# Side-chain changes in a minibinder against acyl carrier protein phosphodiesterase

The target was acyl carrier protein phosphodiesterase from Flavobacteriaceae.

Target sequence: MNYLAHIYLSKDDDLLKIGNFAADSIKGKSFLKYPERMRTGITLHRAIDTYTDSHPIVRESVSRLFPKYSHYSTVIVDILYDHYLAKNWNDFHPQPLSEYVNEFYTLLENQYSILPKRVQSFLPVMTEHNWLLSYATIDGIGKILYQMNIRTKRRSDMHLAVYDLQKFYSEFEKEFRTFFEDLETYVEDLLPTLLSHENLP

Starting binder sequence: MSILERLKYLFDEDESDDFEEFYEELLKIAEDFDEEFGEYVLDGGTEEEREIRAWMRRAFRIIVNFIYLANLQ

All structures and shifts in binding described here were predicted by computation, not observed in experiments.

## Helix 3 and its surroundings

The first design combined N65E, F66L and Y68F in the binder's helix 3, and it ranked worse than the start. Binder N65 had hydrogen-bonded to target N2 and D24. Glutamate lost those bonds and set a negative charge beside D24, a plausible penalty. Binder L66 made no lasting contact, while F68 leaned on target W131. With three changes at once, none could take the blame alone, and the start remained the working design, to be replaced only by one that ranked better.

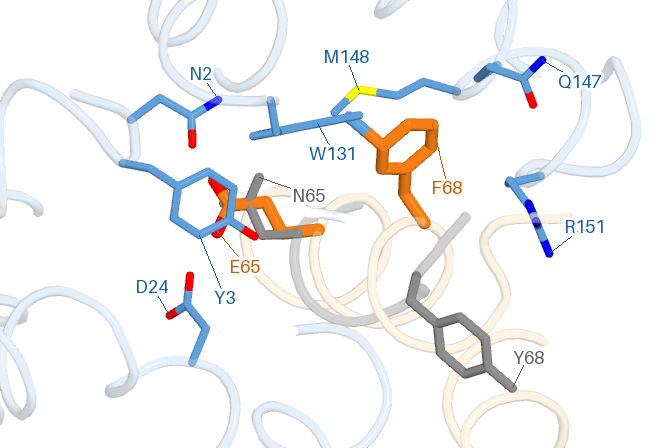
N65E and Y68F near target N2, Y3, D24 and W131, with old side chains gray, new ones orange and target residues blue. The close-ups each come from a single predicted structure, whose polar contacts are dashed; the text follows the consensus of the predictions, so the two can differ.

With R61I, in the same helix, the binder was predicted to bind more weakly. The arginine had formed salt bridges with an acidic cluster on the target: D49, D53 and D78. Isoleucine rested against D78 but could not offset its charge. The binder shifted and found salt bridges elsewhere, apparently too little to compensate.

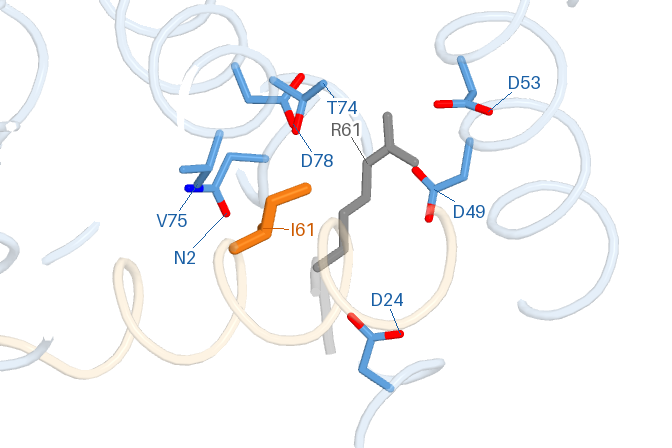
R61I among target D49, D53, V75 and D78.

A30D, in helix 2, weakened the modelled interaction. Alanine had only grazed target H71, whereas aspartate hydrogen-bonded to it and paired with target R155. However, binder N65 lost its bond to target N2, and binder V64 lost touch with target M158. Those losses, or the cost of stripping water from a carboxylate, may have outweighed the gains.

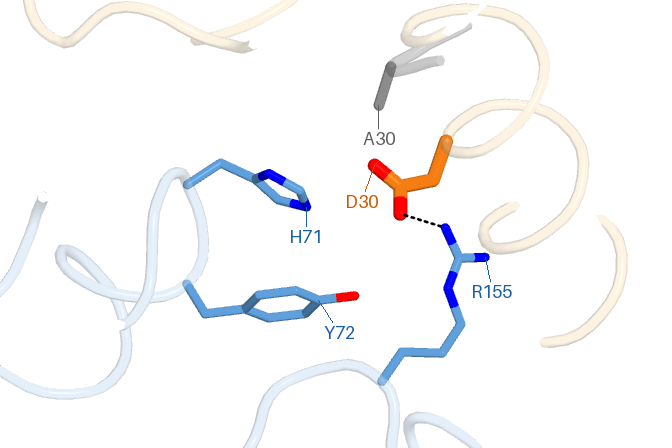
A30D beside target H71, Y72 and R155.

The design carrying N65F ranked worse. The ring nestled among target Y3, F21, F122 and W131, a reasonable home for an aromatic group, but the asparagine's hydrogen bonds were gone. The binder also moved, costing its R61 contacts with target D49 and D53. The new nonpolar contacts seemed to be worth less than the polar ones they displaced.

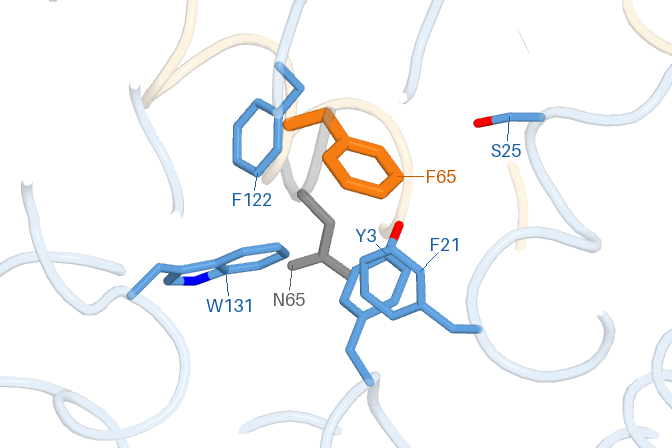
N65F near target Y3, F21, F122 and W131, with the old binder laid onto the new pose.

When A30Y and the loop change D43I accompanied N65F, the binder was predicted to bind far worse. Binder Y30 lay against target H71 and Y72, I43 lost the aspartate's contact with target R59, and F65 again reached the target's aromatic patch. In the shifted pose, binder F60 left target H71 and binder R61 no longer rested on target D49, suggesting that helix 3 was less well seated.

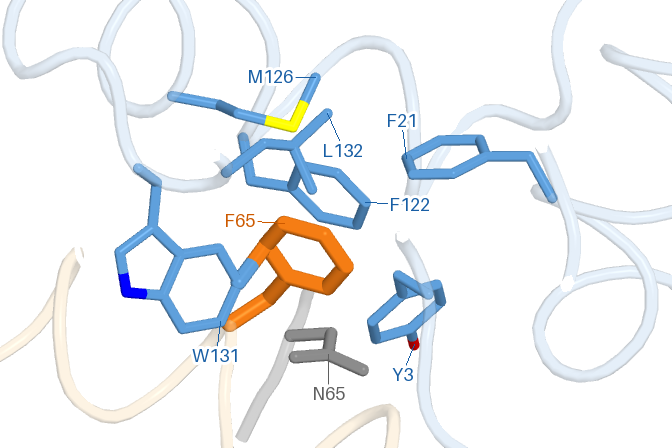
N65F near target Y3, F122, M126 and W131, with the old binder overlaid on the new pose.

Y23I in helix 2, D43E in the loop and V64W in helix 3 together ranked far worse. Binder Y23 had hydrogen-bonded to target Y72 and the backbone of T152, which isoleucine could not do, and binder E43 found no stable partner. Valine had fitted among target Y72, V75, M148 and M158. Tryptophan reached further, to target I79, Y135 and I144, and the pose changed, possibly to accommodate its bulk.

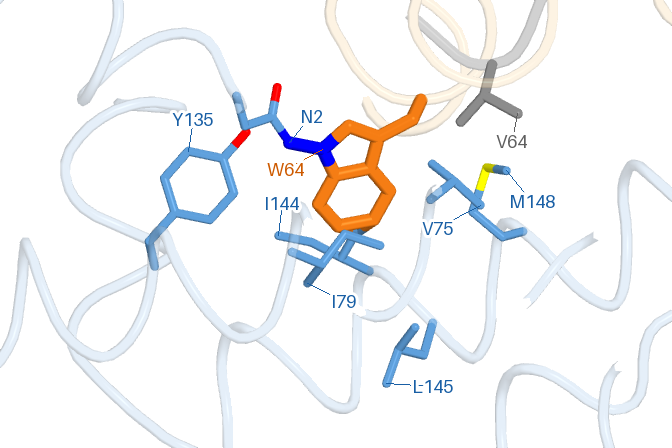
V64W among target V75, I79, Y135, I144 and M148.

Two loop changes, E15D and D43I, together with N65F made the modelled interaction much weaker. Binder residue 15 stayed at the fringe, and this time I43 kept contact with target R59. As in the other designs with F65, the ring joined the target's aromatics and the pose moved. The contacts did not explain why the drop exceeded that of N65F alone.

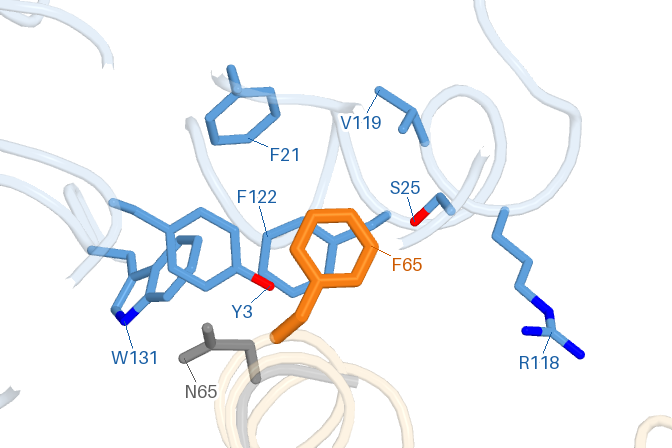
N65F near target Y3, F21, F122 and W131, with the old binder superimposed on the new pose.

With F66L alone, the binder was predicted to bind more tightly. Phenylalanine had lain against target S25 and R118, while leucine settled against D24 and S25. The binder's tail also engaged: its N71 met target R151, L72 met target M126, and the backbone of Q73 bonded to target H129. The smaller side chain may have let this end sit closer, offsetting a lost salt bridge between binder R61 and target D53. This became the working design, and it suggested that the first design had suffered from its other changes or their combination.

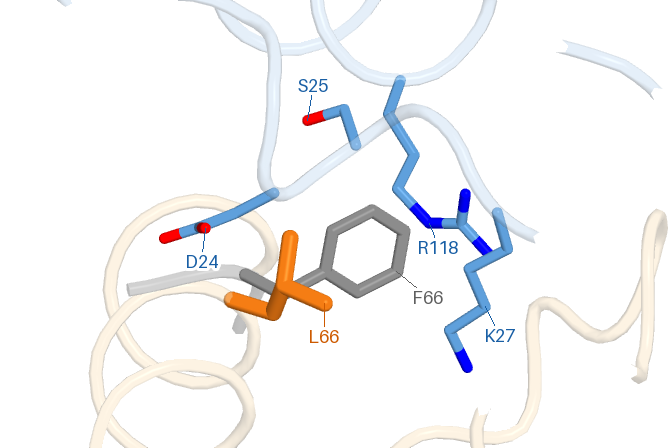
F66L beside target D24, S25, K27 and R118.

R58K, in helix 3, left predicted binding about the same and was not kept. Arginine had sat close to the like charge of target R46, whereas lysine only brushed target T50. Any relief from repulsion may have been small, or balanced by binder V64 losing contact with target M148.

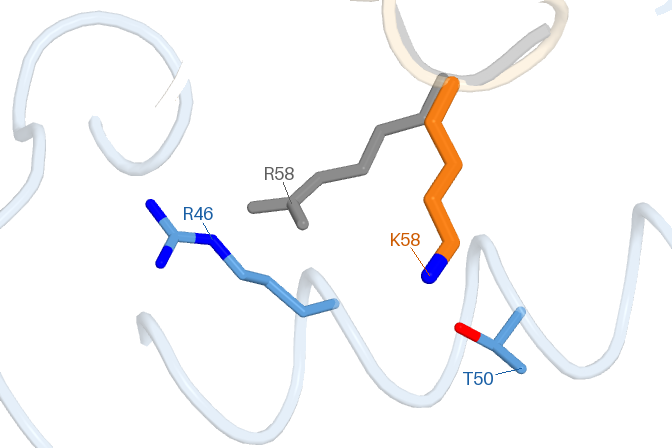
R58K near target R46 and T50.

## The loops and neighboring helices

A design with the loop changes D17E and Y40T, plus R61H, ranked far worse than the working design. Binder E17 gained a salt bridge with target R118, but threonine lost the tyrosine's contacts with target F66 and H71. Histidine, usually uncharged, offered target D78 a hydrogen bond in place of arginine's salt bridge. Either loss could have mattered, and the second echoed R61I.

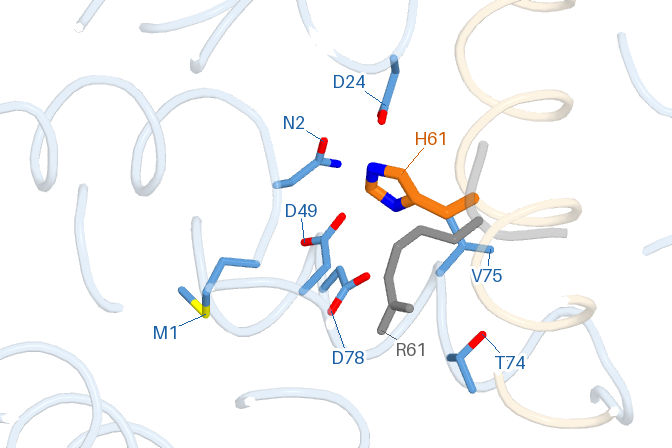
R61H among target D49, T74, V75 and D78.

The modelled interaction was essentially unchanged by D14N and V41S in the loops with I67L in helix 3. Binder N14 made a backbone hydrogen bond to target K27, S41 gave up a marginal contact with target F66, and L67 touched target R151 more lightly than isoleucine had. These modest differences may have cancelled out, and the working design stayed as it was.

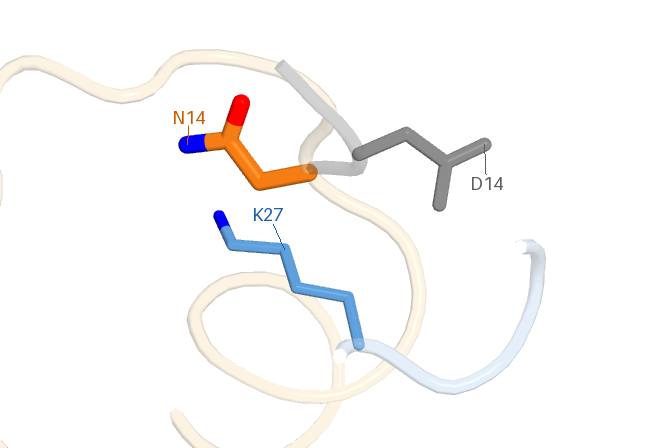
D14N beside target K27, with the old binder laid onto the new pose.

Combining F19R and E24L in helix 2 with N65H gave a binder predicted to bind much more weakly. Binder F19 had rested on target R118, whereas arginine brought a positive charge near target R151. Leucine erased the salt bridges from binder E24 to target K153 and R155. Histidine preserved the contacts with target N2 and Y3, so a poorer charge match to the target's basic patch seemed the likelier cause, though no design isolated it.

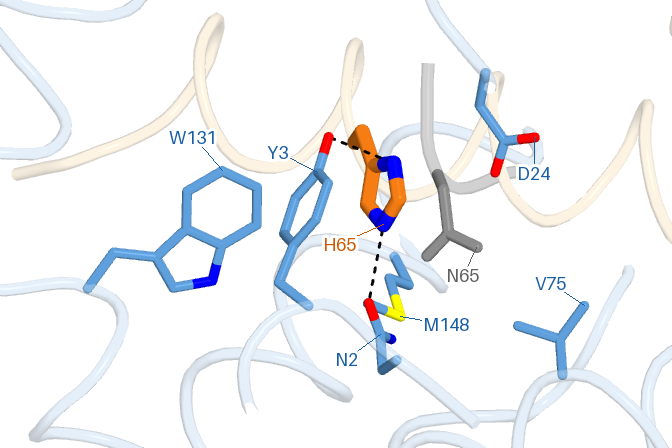
N65H near target N2, Y3 and D24.

F11A in helix 1, F33Y in helix 2 and I67L together strengthened the modelled interaction. The backbone hydrogen bond to target G28 passed from binder residue 11 to D12, and binder E15 also came against G28. Neither ring at binder position 33 held a lasting contact, and L67 lay on target R151 as isoleucine had. Removing the bulky F11 may have let the end of helix 1 settle differently, but the credit could not be divided. All three changes entered the working design.

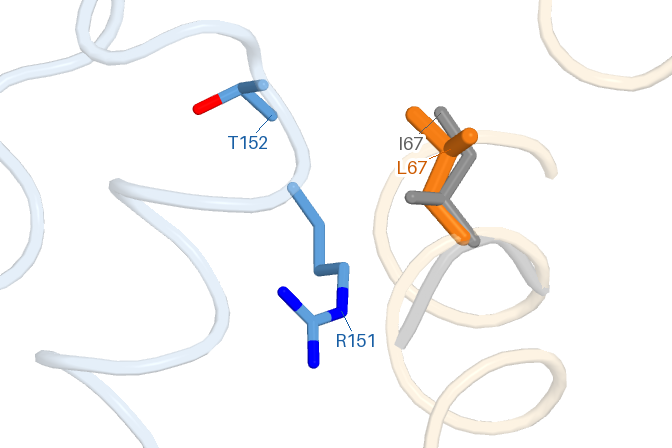
I67L beside target R151 and T152.

With the loop change D43S, the binder ranked about level with the working design. Serine lost the aspartate's salt bridge to target R59 and made no replacement contact. That pair probably contributed little, as is common where water competes for both charges. Aspartate was retained.

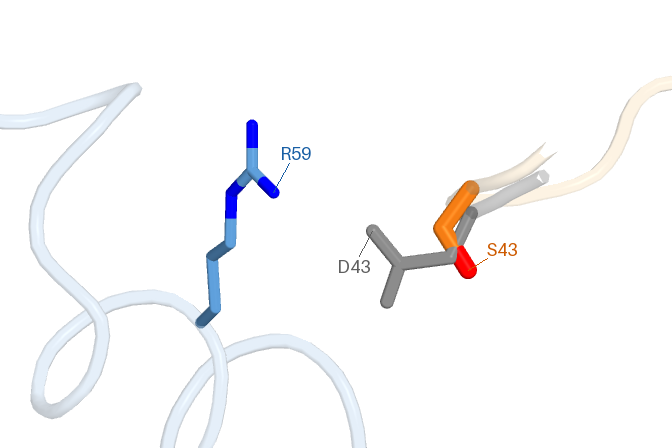
D43S near target R59.

## Around target H71, Y72 and K27

M56W, in helix 3, was predicted to bind worse. Both side chains lay against target H71, so the larger ring gained no new partner. Meanwhile binder A30 lost its own contact with H71, and binder R61 exchanged packing on target V75 for packing on D49. Tryptophan may have crowded a site that flexible methionine fitted easily.

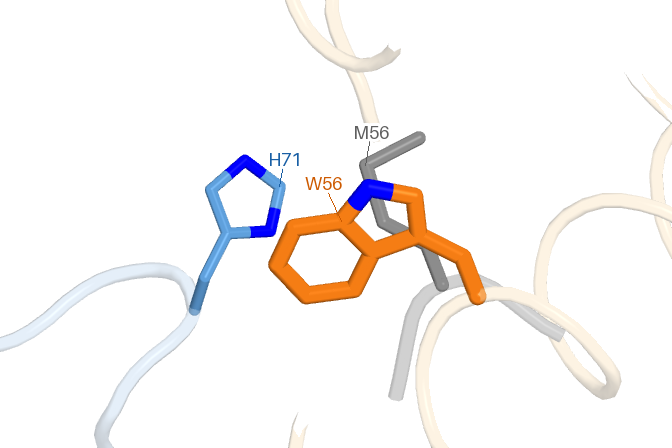
M56W against target H71.

The modelled interaction got weaker with Y23T. Tyrosine had reached from helix 2 to touch target Y72 and T152, hydrogen-bonding to the former and to the backbone of the latter. Threonine merely skimmed target K153. Although it also carries a hydroxyl, it was apparently too short to span the gap.

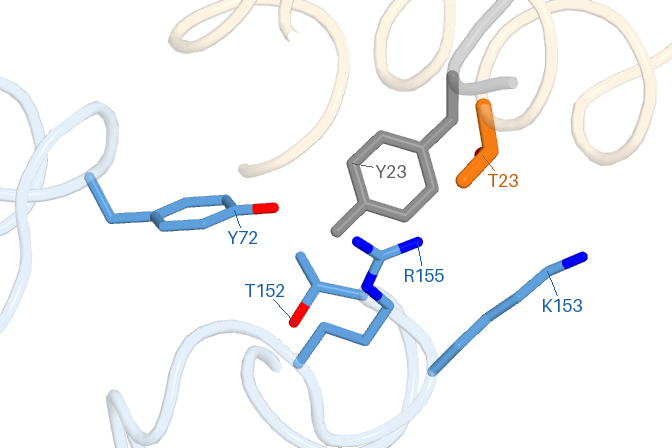
Y23T near target Y72, T152, K153 and R155.

D12E, in helix 1, made no appreciable difference to the ranking and was not carried forward. Both residues hydrogen-bonded to target G28 from backbone to backbone. Such a bond does not use the side chain, which probably explained why a longer acid was tolerated.

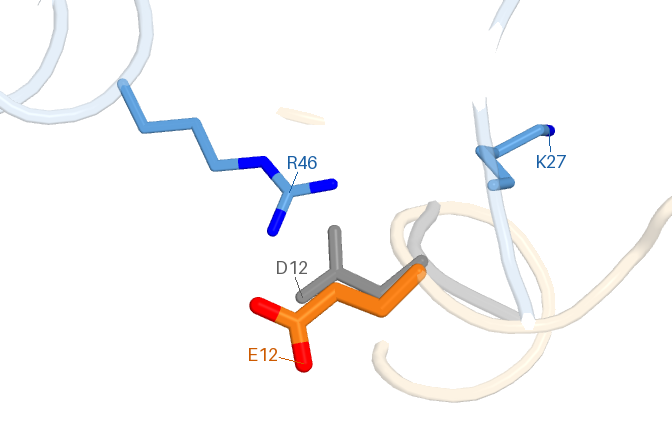
D12E with target K27 and R46.

The design combining A11G, Y23D and R58L ranked far worse. It could not be placed reliably on the target, so its contacts were unknown. In the working design, binder A11 had grazed target K27, Y23 had bridged target Y72 and T152, and R58 had lain against target R46. Losing the tyrosine was a plausible contributor, given Y23T, and glycine may have loosened helix 1.

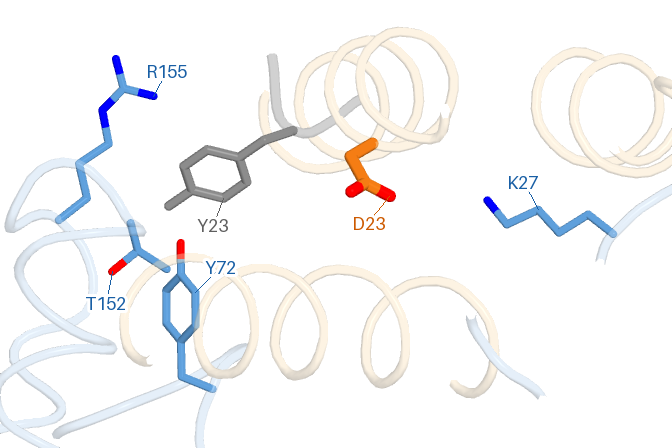
Y23D near target Y72, T152 and R155, with the variant laid onto the earlier design's pose.

## The whole interface

The best design overall carried F11A, F33Y, F66L and I67L. It ranked far better than the start, and its interface was predicted with confidence.

Final binder sequence: MSILERLKYLADEDESDDFEEFYEELLKIAEDYDEEFGEYVLDGGTEEEREIRAWMRRAFRIIVNLLYLANLQ

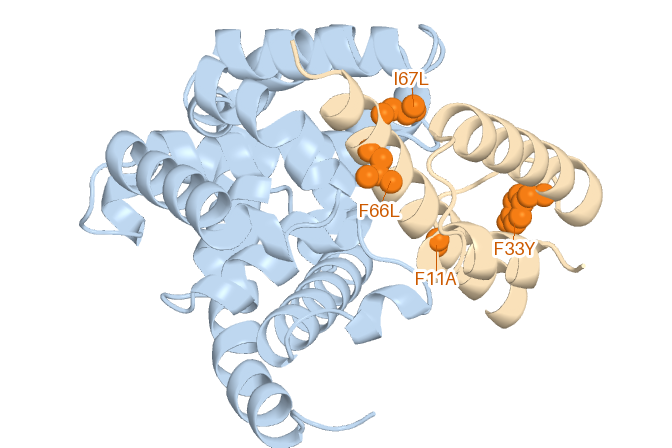
The final complex, with the target pale blue, the binder pale orange and side chains that differ from the start as orange spheres.

The predictions favored a binder anchored by helix 3, with arginine at 61 facing the target's acidic cluster and a small, neutral, polar asparagine at 65 beside target N2 and Y3. Moderately sized nonpolar side chains suited the nearby binder positions: methionine at 56, leucine at 66 and, on less direct evidence, valine at 64. Binder F60 covered target H71 and Y72, and binder Y68, L69 and L72 gathered around target W131, though none was varied alone.

On helix 2, the predictions favored tyrosine at 23, with its reach and hydrogen bonds. Combined changes also pointed to an acid at binder 24, opposite target K153 and R155, and an aromatic ring at loop position 40. The binder tolerated D12E, D43S and R58K. The changes to avoid were those that removed the charge at 61, shortened 23, put aspartate at 30, or placed large rings at 56, 65 and probably 64, even when they brought new contacts.